# Engineering a nanobody against a DUF2218 protein

The target is a DUF2218 domain-containing protein from Sedimenticola thiotaurini, and the sequence used may be a single domain of it. The binding site spans helical surfaces, a short stretch of strand and the adjoining loops. The binder is a 112-residue nanobody.

Target sequence: MMTVTHIATGTGDIYLKKLCHYFARQVPATYSGTKARIEFPFAPCYIDIDQRQMKISIETDNQDALTEAENRLTEQLARLTQQDASTIRWVRSEPL

Starting nanobody: EVQLVESGGGLVQAGGSLRLSCVASGIISSNSFMAWYRQPPGNERDWVATIVKKYSVYADSVKGRFTVSRDNAKNTLYLQMNSLEPEDTATYYCWDSELDIWGQGTLVTVSS

In silico complex, binder last:
Amino acid sequence: MMTVTHIATGTGDIYLKKLCHYFARQVPATYSGTKARIEFPFAPCYIDIDQRQMKISIETDNQDALTEAENRLTEQLARLTQQDASTIRWVRSEPL
Amino acid sequence: EVQLVESGGGLVQAGGSLRLSCVASGIISSNSFMAWYRQPPGNERDWVATIVKKYSVYADSVKGRFTVSRDNAKNTLYLQMNSLEPEDTATYYCWDSELDIWGQGTLVTVSS
Repeated sequence: MMTVTHIATGTGDIYLKKLCHYFARQVPATYSGTKARIEFPFAPCYIDIDQRQMKISIETDNQDALTEAENRLTEQLARLTQQDASTIRWVRSEPL
Repeated sequence: EVQLVESGGGLVQAGGSLRLSCVASGIISSNSFMAWYRQPPGNERDWVATIVKKYSVYADSVKGRFTVSRDNAKNTLYLQMNSLEPEDTATYYCWDSELDIWGQGTLVTVSS
């Protein structure tokens, strides 16, 4: 099971670095170019950016872990982008 | 002010076990990330393990040997260290993410 959010932004490279820096104190977090990986205790998190958006995805078989990841990332994204948490939307998908 | 105090360090032979404790003097949110770090003599502080709620993640060097756990009723973070090796010798620190506070550390020495 996967959940994905897209943040419309022209500064995704800055947000990617800030998110990685913030979480690197707590968990392994690495980035290279336009991609990042954060090893949350509840699920691995992947970040991909381009000129117009930042995509954040989490994949795990544990639905509670997906909810934990969504809540944690929403909180930090809202602080980082100075947006209301309610404007950050996650879309869940199943394989097949 | 909330303080973190580590204990349980000491001298142990290679292959042995120790259990470290980190007691908070006040309330730590159950939603806070808490972590163990270690600083080997003459080196930088390295991340060891992190816990949030029931979820934990470990540095590759300690996976399968160390277990982090938390007792919220006692405001205590634990690190169970098994199959200790000389390279595990370090001062071990606990850390709370929401308060951004560190303990004073507890020394673990593993002899061969």

Numbering runs sequentially along each chain and follows no antibody scheme. Nothing here has been tested at the bench: all structures and effects on binding are computed.

The target offers a hydrophobic patch of Val27, Phe40, Pro41 and Phe42, bordered by Gln26 and the charged Arg25, Glu39, Asp64, Glu68 and Arg72. The nanobody covers the patch with Phe33 of CDR1 and Val52, Tyr55 and Val57 of CDR2. Its Tyr37, Trp47 and Thr50 hydrogen bond to the target backbone at Arg25 and Gln26. Each candidate is built from, and compared with, the best design so far, called the working design.

## Ser56Gly

Ser56Gly is predicted to be strongly deleterious. This CDR2 serine only grazes the target's Pro41, and the candidate cannot be placed reliably on the target. So slight a contact does not explain the loss, though glycine may make the loop too flexible.

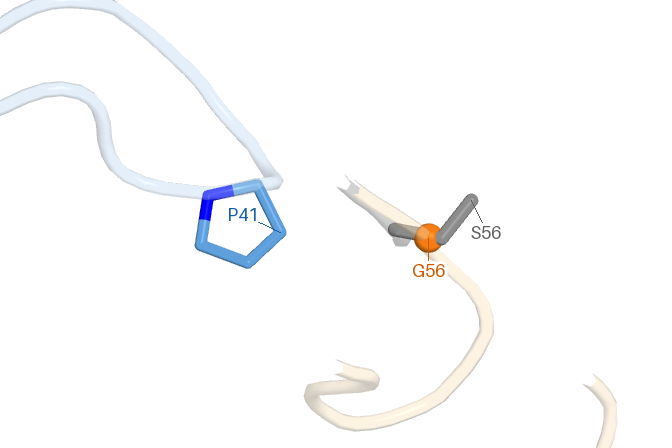
Ser56Gly overlaid on the earlier pose near target Pro41, with the old side chain gray, the new one orange and target residues blue. In every panel, a dashed line is a polar contact in that particular model; the text counts only contacts that most of the models share.

## Ser56Thr

With Ser56Thr, predicted binding is reduced. Threonine keeps the hydroxyl and adds a methyl group near the target's Pro41, but the binding mode becomes uncertain. Its branched side chain may suit the loop less well. Ser56 stays.

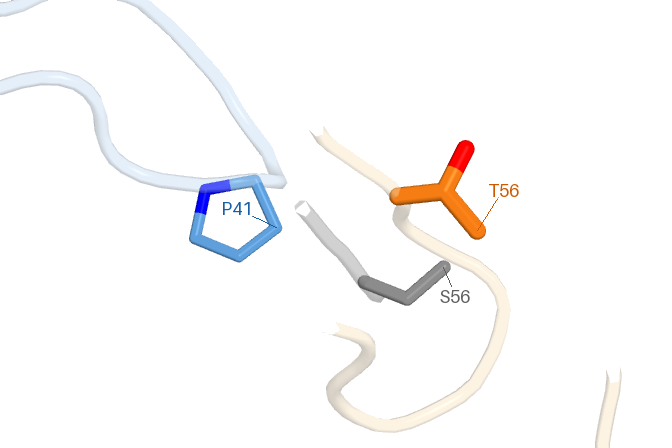
Ser56Thr beside target Pro41.

## Thr50Lys

The Thr50Lys candidate is predicted to bind far worse. Thr50, in CDR2, hydrogen bonds to the backbone of the target's Gln26 and rests against Gln26 and Val27. No dependable complex emerges with lysine, probably because a long, charged chain cannot replace a compact hydroxyl in such close quarters.

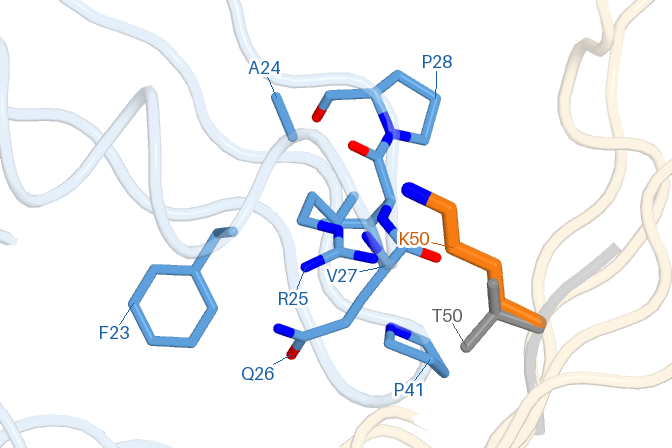
Thr50Lys overlaid on the earlier pose, with target Phe23 through Pro28 and Pro41.

## Val52Ala/Val57Leu/Trp95Ile

Predicted affinity is much lower for Val52Ala/Val57Leu/Trp95Ile. In the working design, Val52 touches the target's Pro41 and Phe42, Val57 touches Val27 and Pro41, and Trp95 of CDR3 lies against Arg25 and Gln26. The candidate has no trustworthy pose. Shrinking two of these side chains could leave gaps, but no single mutation can be blamed.

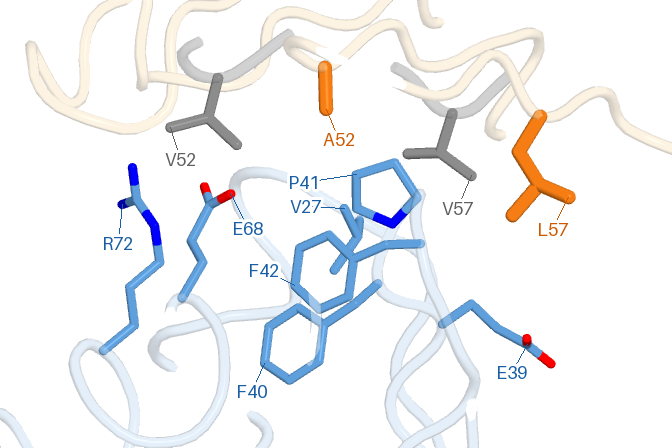
Val52Ala and Val57Leu near target Val27, Pro41 and Phe42.

## Phe33Trp/Ser56Glu/Val57Lys

Phe33Trp/Ser56Glu/Val57Lys is predicted to be beneficial and becomes the working design. Trp33 keeps the phenylalanine's contacts with the target's Gln26, Phe40, Pro41, Phe42 and Arg72, and its larger ring also reaches Phe23. Lys57 gives up Val27, stays against Pro41 and forms a salt bridge with the target's Glu39. Glu56, like serine, only brushes Pro41.

One possible cost is that the binder's Lys53 now lies near the similarly charged target Arg72. Fuller packing and the new charge pair plausibly outweigh it, although this candidate cannot separate their contributions.

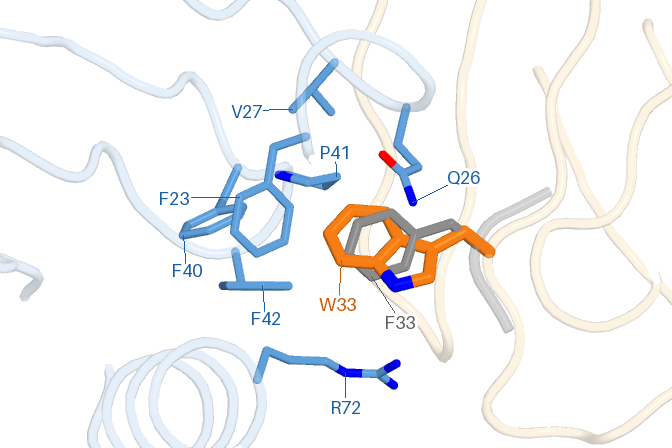
Phe33Trp among target Phe23, Gln26, Val27, Phe40, Pro41, Phe42 and Arg72.

## Asn31Tyr

Asn31Tyr sharply lowers predicted affinity. Asn31, in CDR1, makes a backbone hydrogen bond to the target's Arg72, and the tyrosine candidate finds no convincing placement. A backbone bond should in principle survive a change of side chain, so that contact does not account for the result.

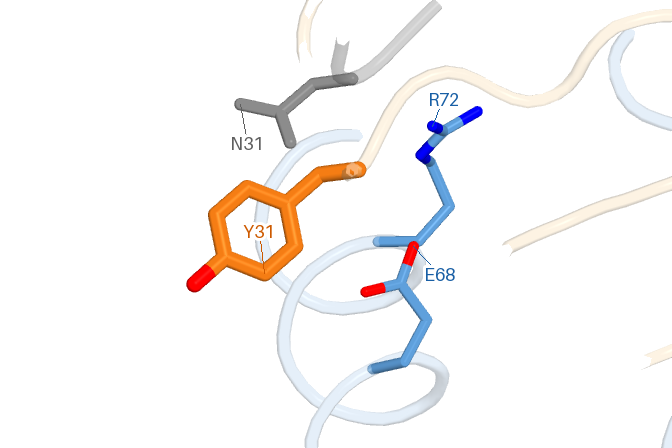
Asn31Tyr near target Glu68 and Arg72.

## Lys53Arg/Lys57Tyr/Ser97Ala

Lys53Arg/Lys57Tyr/Ser97Ala is predicted to bind much worse. Lys53 pairs with the target's Glu68 and Lys57 with Glu39, while Ser97 of CDR3 scarcely reaches Gln26. The new complex is too uncertain to interpret. Tyrosine cannot form the Glu39 salt bridge, and arginine puts a bulkier positive group near Arg72; either could contribute.

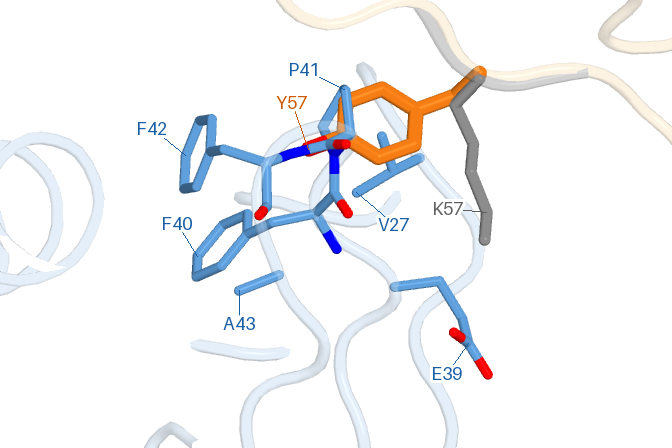
Lys57Tyr overlaid on the earlier pose, with target Val27 and Glu39 through Ala43.

## Asn31Thr/Lys54Phe/Glu56Tyr

For Asn31Thr/Lys54Phe/Glu56Tyr, predicted binding is greatly reduced. Asn31 bonds to the target's Arg72 through the backbone, and Lys54 and Glu56 merely skim Asp64 and Pro41. These light contacts do little to explain why the pose becomes unreliable. Aromatic rings may be poor replacements for charged residues at the rim.

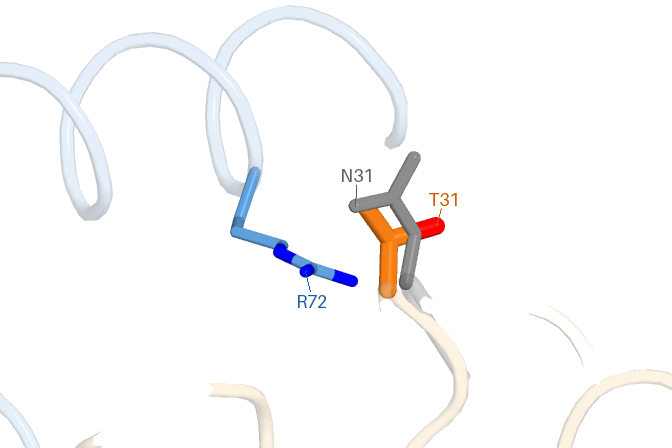
Asn31Thr overlaid on the earlier pose beside target Arg72.

## Trp33Tyr/Lys54His/Asp100Gln

The Trp33Tyr/Lys54His/Asp100Gln combination is predicted to be highly deleterious, and its position on the target is unresolved. It puts a smaller, more polar ring where Trp33 covers the hydrophobic patch, and removes the charge that pairs Asp100 of CDR3 with the target's Arg25. Both are plausible costs, and the largely neutral histidine near Asp64 may add another.

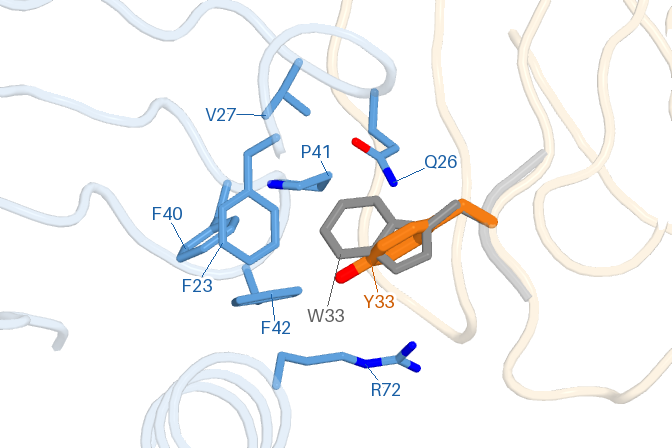
Trp33Tyr overlaid on the earlier pose among target Phe23, Gln26, Phe40, Pro41, Phe42 and Arg72.

## Asn31Leu/Lys54Val/Ser97Gly

Predicted affinity falls steeply with Asn31Leu/Lys54Val/Ser97Gly. The original residues meet the target's Arg72, Asp64 and Gln26, the latter two only faintly, and no credible pose shows what replaces them. Nonpolar groups may fit badly beside these charges, and glycine may loosen CDR3.

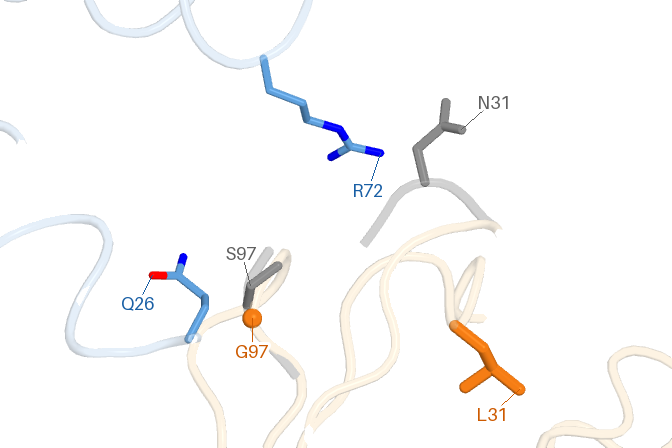
Asn31Leu and Ser97Gly overlaid on the earlier pose near target Arg72 and Gln26.

## Val52Pro/Tyr55Ala/Glu56Val

Val52Pro/Tyr55Ala/Glu56Val is predicted to bind far worse. Tyr55 lies across the target's Pro41, Phe42, Ala65 and Glu68 and hydrogen bonds to the Ala65 backbone. Alanine cannot span that surface, while proline at 52 and valine at 56 may distort CDR2. Without a reliable structure, these remain inferences.

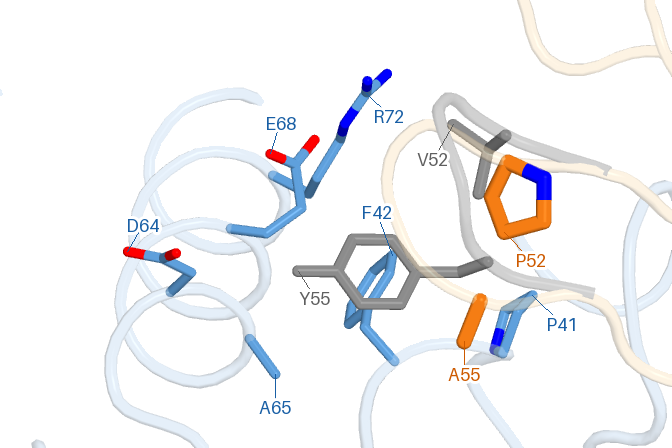
Val52Pro and Tyr55Ala overlaid on the earlier pose near target Pro41, Phe42, Ala65 and Glu68.

## Asn31Arg/Tyr55Arg/Lys57Tyr

Asn31Arg/Tyr55Arg/Lys57Tyr also brings a large drop in predicted binding, with no well-defined complex. It places a positive charge near the target's Arg72, removes the ring over Pro41 and Phe42, and gives up the charge facing Glu39. Any of these could matter. The working design is still Phe33Trp/Ser56Glu/Val57Lys.

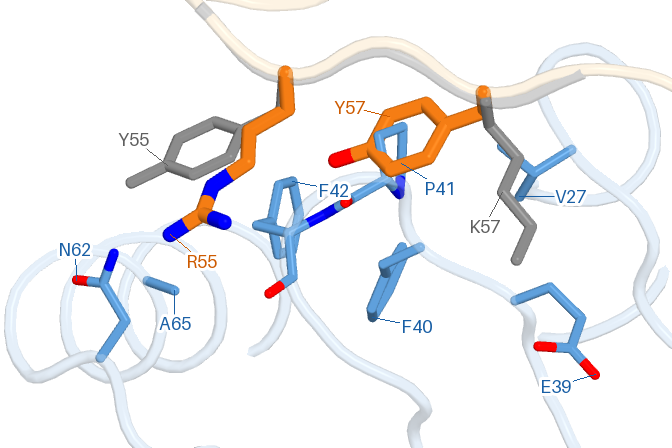
Tyr55Arg and Lys57Tyr overlaid on the earlier pose near target Glu39, Pro41, Phe42 and Ala65.

## Asp100Glu

With Asp100Glu, predicted binding is improved, and the mutation joins the working design. Both acids form a salt bridge with the target's Arg25, but glutamate is one methylene longer. Elsewhere, the binder's Trp33 gains contact with Val27 and its Trp95 loses contact with Gln26. The extra reach may let the nanobody settle more comfortably while keeping the charge pair.

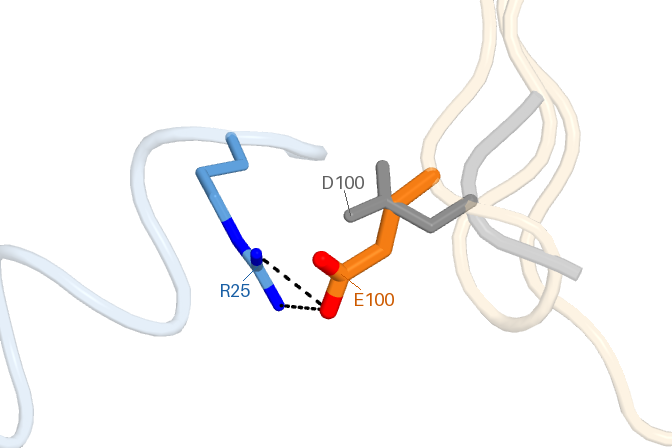
Asp100Glu beside target Arg25.

## Lys57Leu

Lys57Leu is predicted to be deleterious. Leucine rests against the target's Val27, Glu39 and Pro41 but cannot make the Glu39 salt bridge. The binder's Tyr55 and Ser97 gain hydrogen bonds to Asn62 and Arg72, its Tyr37 gains packing against Arg25, and its Lys53 moves away from Arg72. Since these changes do not compensate, the charge at position 57 appears valuable. Lys57 is retained.

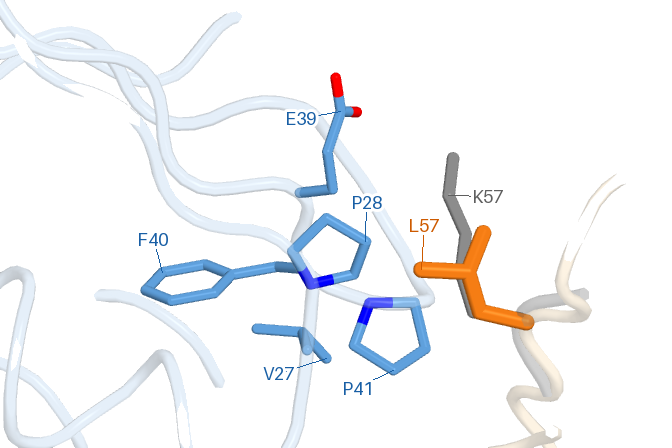
Lys57Leu among target Val27, Pro28, Glu39, Phe40 and Pro41.

## Tyr55Trp

Predicted affinity is higher with Tyr55Trp, which is carried forward. The indole keeps the tyrosine's packing against the target's Pro41, Phe42, Ala65 and Glu68 and extends to Asp64. The neighboring binder residue, Lys54, now forms a salt bridge with Asp64. A broader ring therefore seems to help both by covering more surface and by positioning its neighbor.

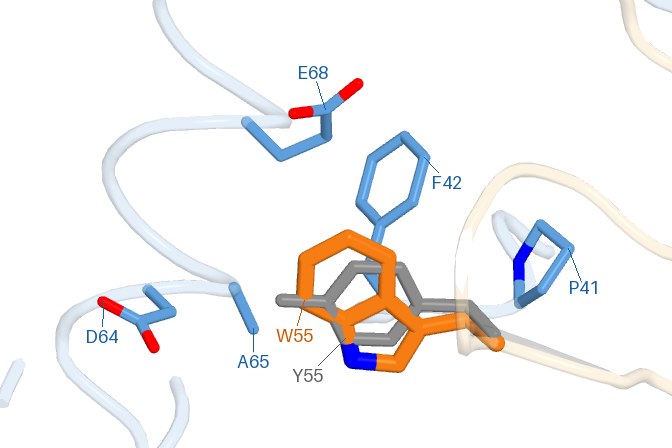
Tyr55Trp against target Pro41, Phe42, Asp64, Ala65 and Glu68.

## Asn31Tyr with Trp55 and Glu100

In this background, Asn31Tyr is predicted to bind worse. Tyr31 keeps the backbone hydrogen bond to the target's Arg72, but other contacts shift. The binder's Trp33 gains a hydrogen bond to Glu68, Trp95 regains Gln26, and Lys53 leaves the vicinity of Arg72. However, Lys54 loses its salt bridge with Asp64, and Lys57 now only leans on Glu39. Those lost charge pairs probably outweigh the gains, so Asn31 stays.

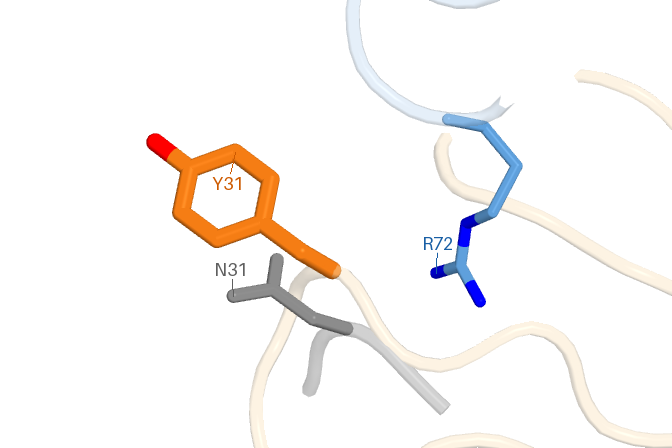
Asn31Tyr beside target Arg72.

## The resulting design

The best design overall is Phe33Trp/Tyr55Trp/Ser56Glu/Val57Lys/Asp100Glu. It is predicted to bind far better than the starting nanobody, though confidence in its modelled interface is only moderate.

Final sequence: EVQLVESGGGLVQAGGSLRLSCVASGIISSNSWMAWYRQPPGNERDWVATIVKKWEKYADSVKGRFTVSRDNAKNTLYLQMNSLEPEDTATYYCWDSELEIWGQGTLVTVSS

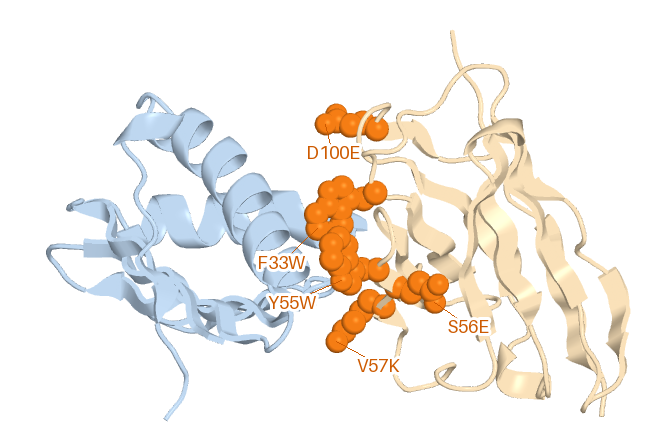
The final complex, with the target pale blue, the nanobody pale orange and side chains that differ from the start as orange spheres.

## What this target wants from a binder

The predictions favor large aromatic side chains over the target's hydrophobic patch. The binder's Trp33 spreads from Phe23 to Phe42, and Trp55 bridges Pro41 and Phe42 to the helix carrying Ala65, with Val52 packed alongside. The advantage of tryptophan is isolated only at position 55.

Around this core, the predictions favor complementary charges: binder Lys53, Lys54 and Lys57 facing the target's Glu68, Asp64 and Glu39, and Glu100 facing Arg25. The binder's Tyr37, Trp47, Thr50 and Trp95 hydrogen bond to the target backbone from Ala24 to Gln26, and are best left in place.

The predictions disfavor leucine in place of Lys57, lysine at position 50, tyrosine at 31, and glycine or threonine in place of Ser56. Combinations that shrink the core side chains or remove rim charges also fare poorly, although their individual mutations remain unranked. Even positions with slight or backbone-only contacts, such as 56 and 31, should not be assumed free to vary.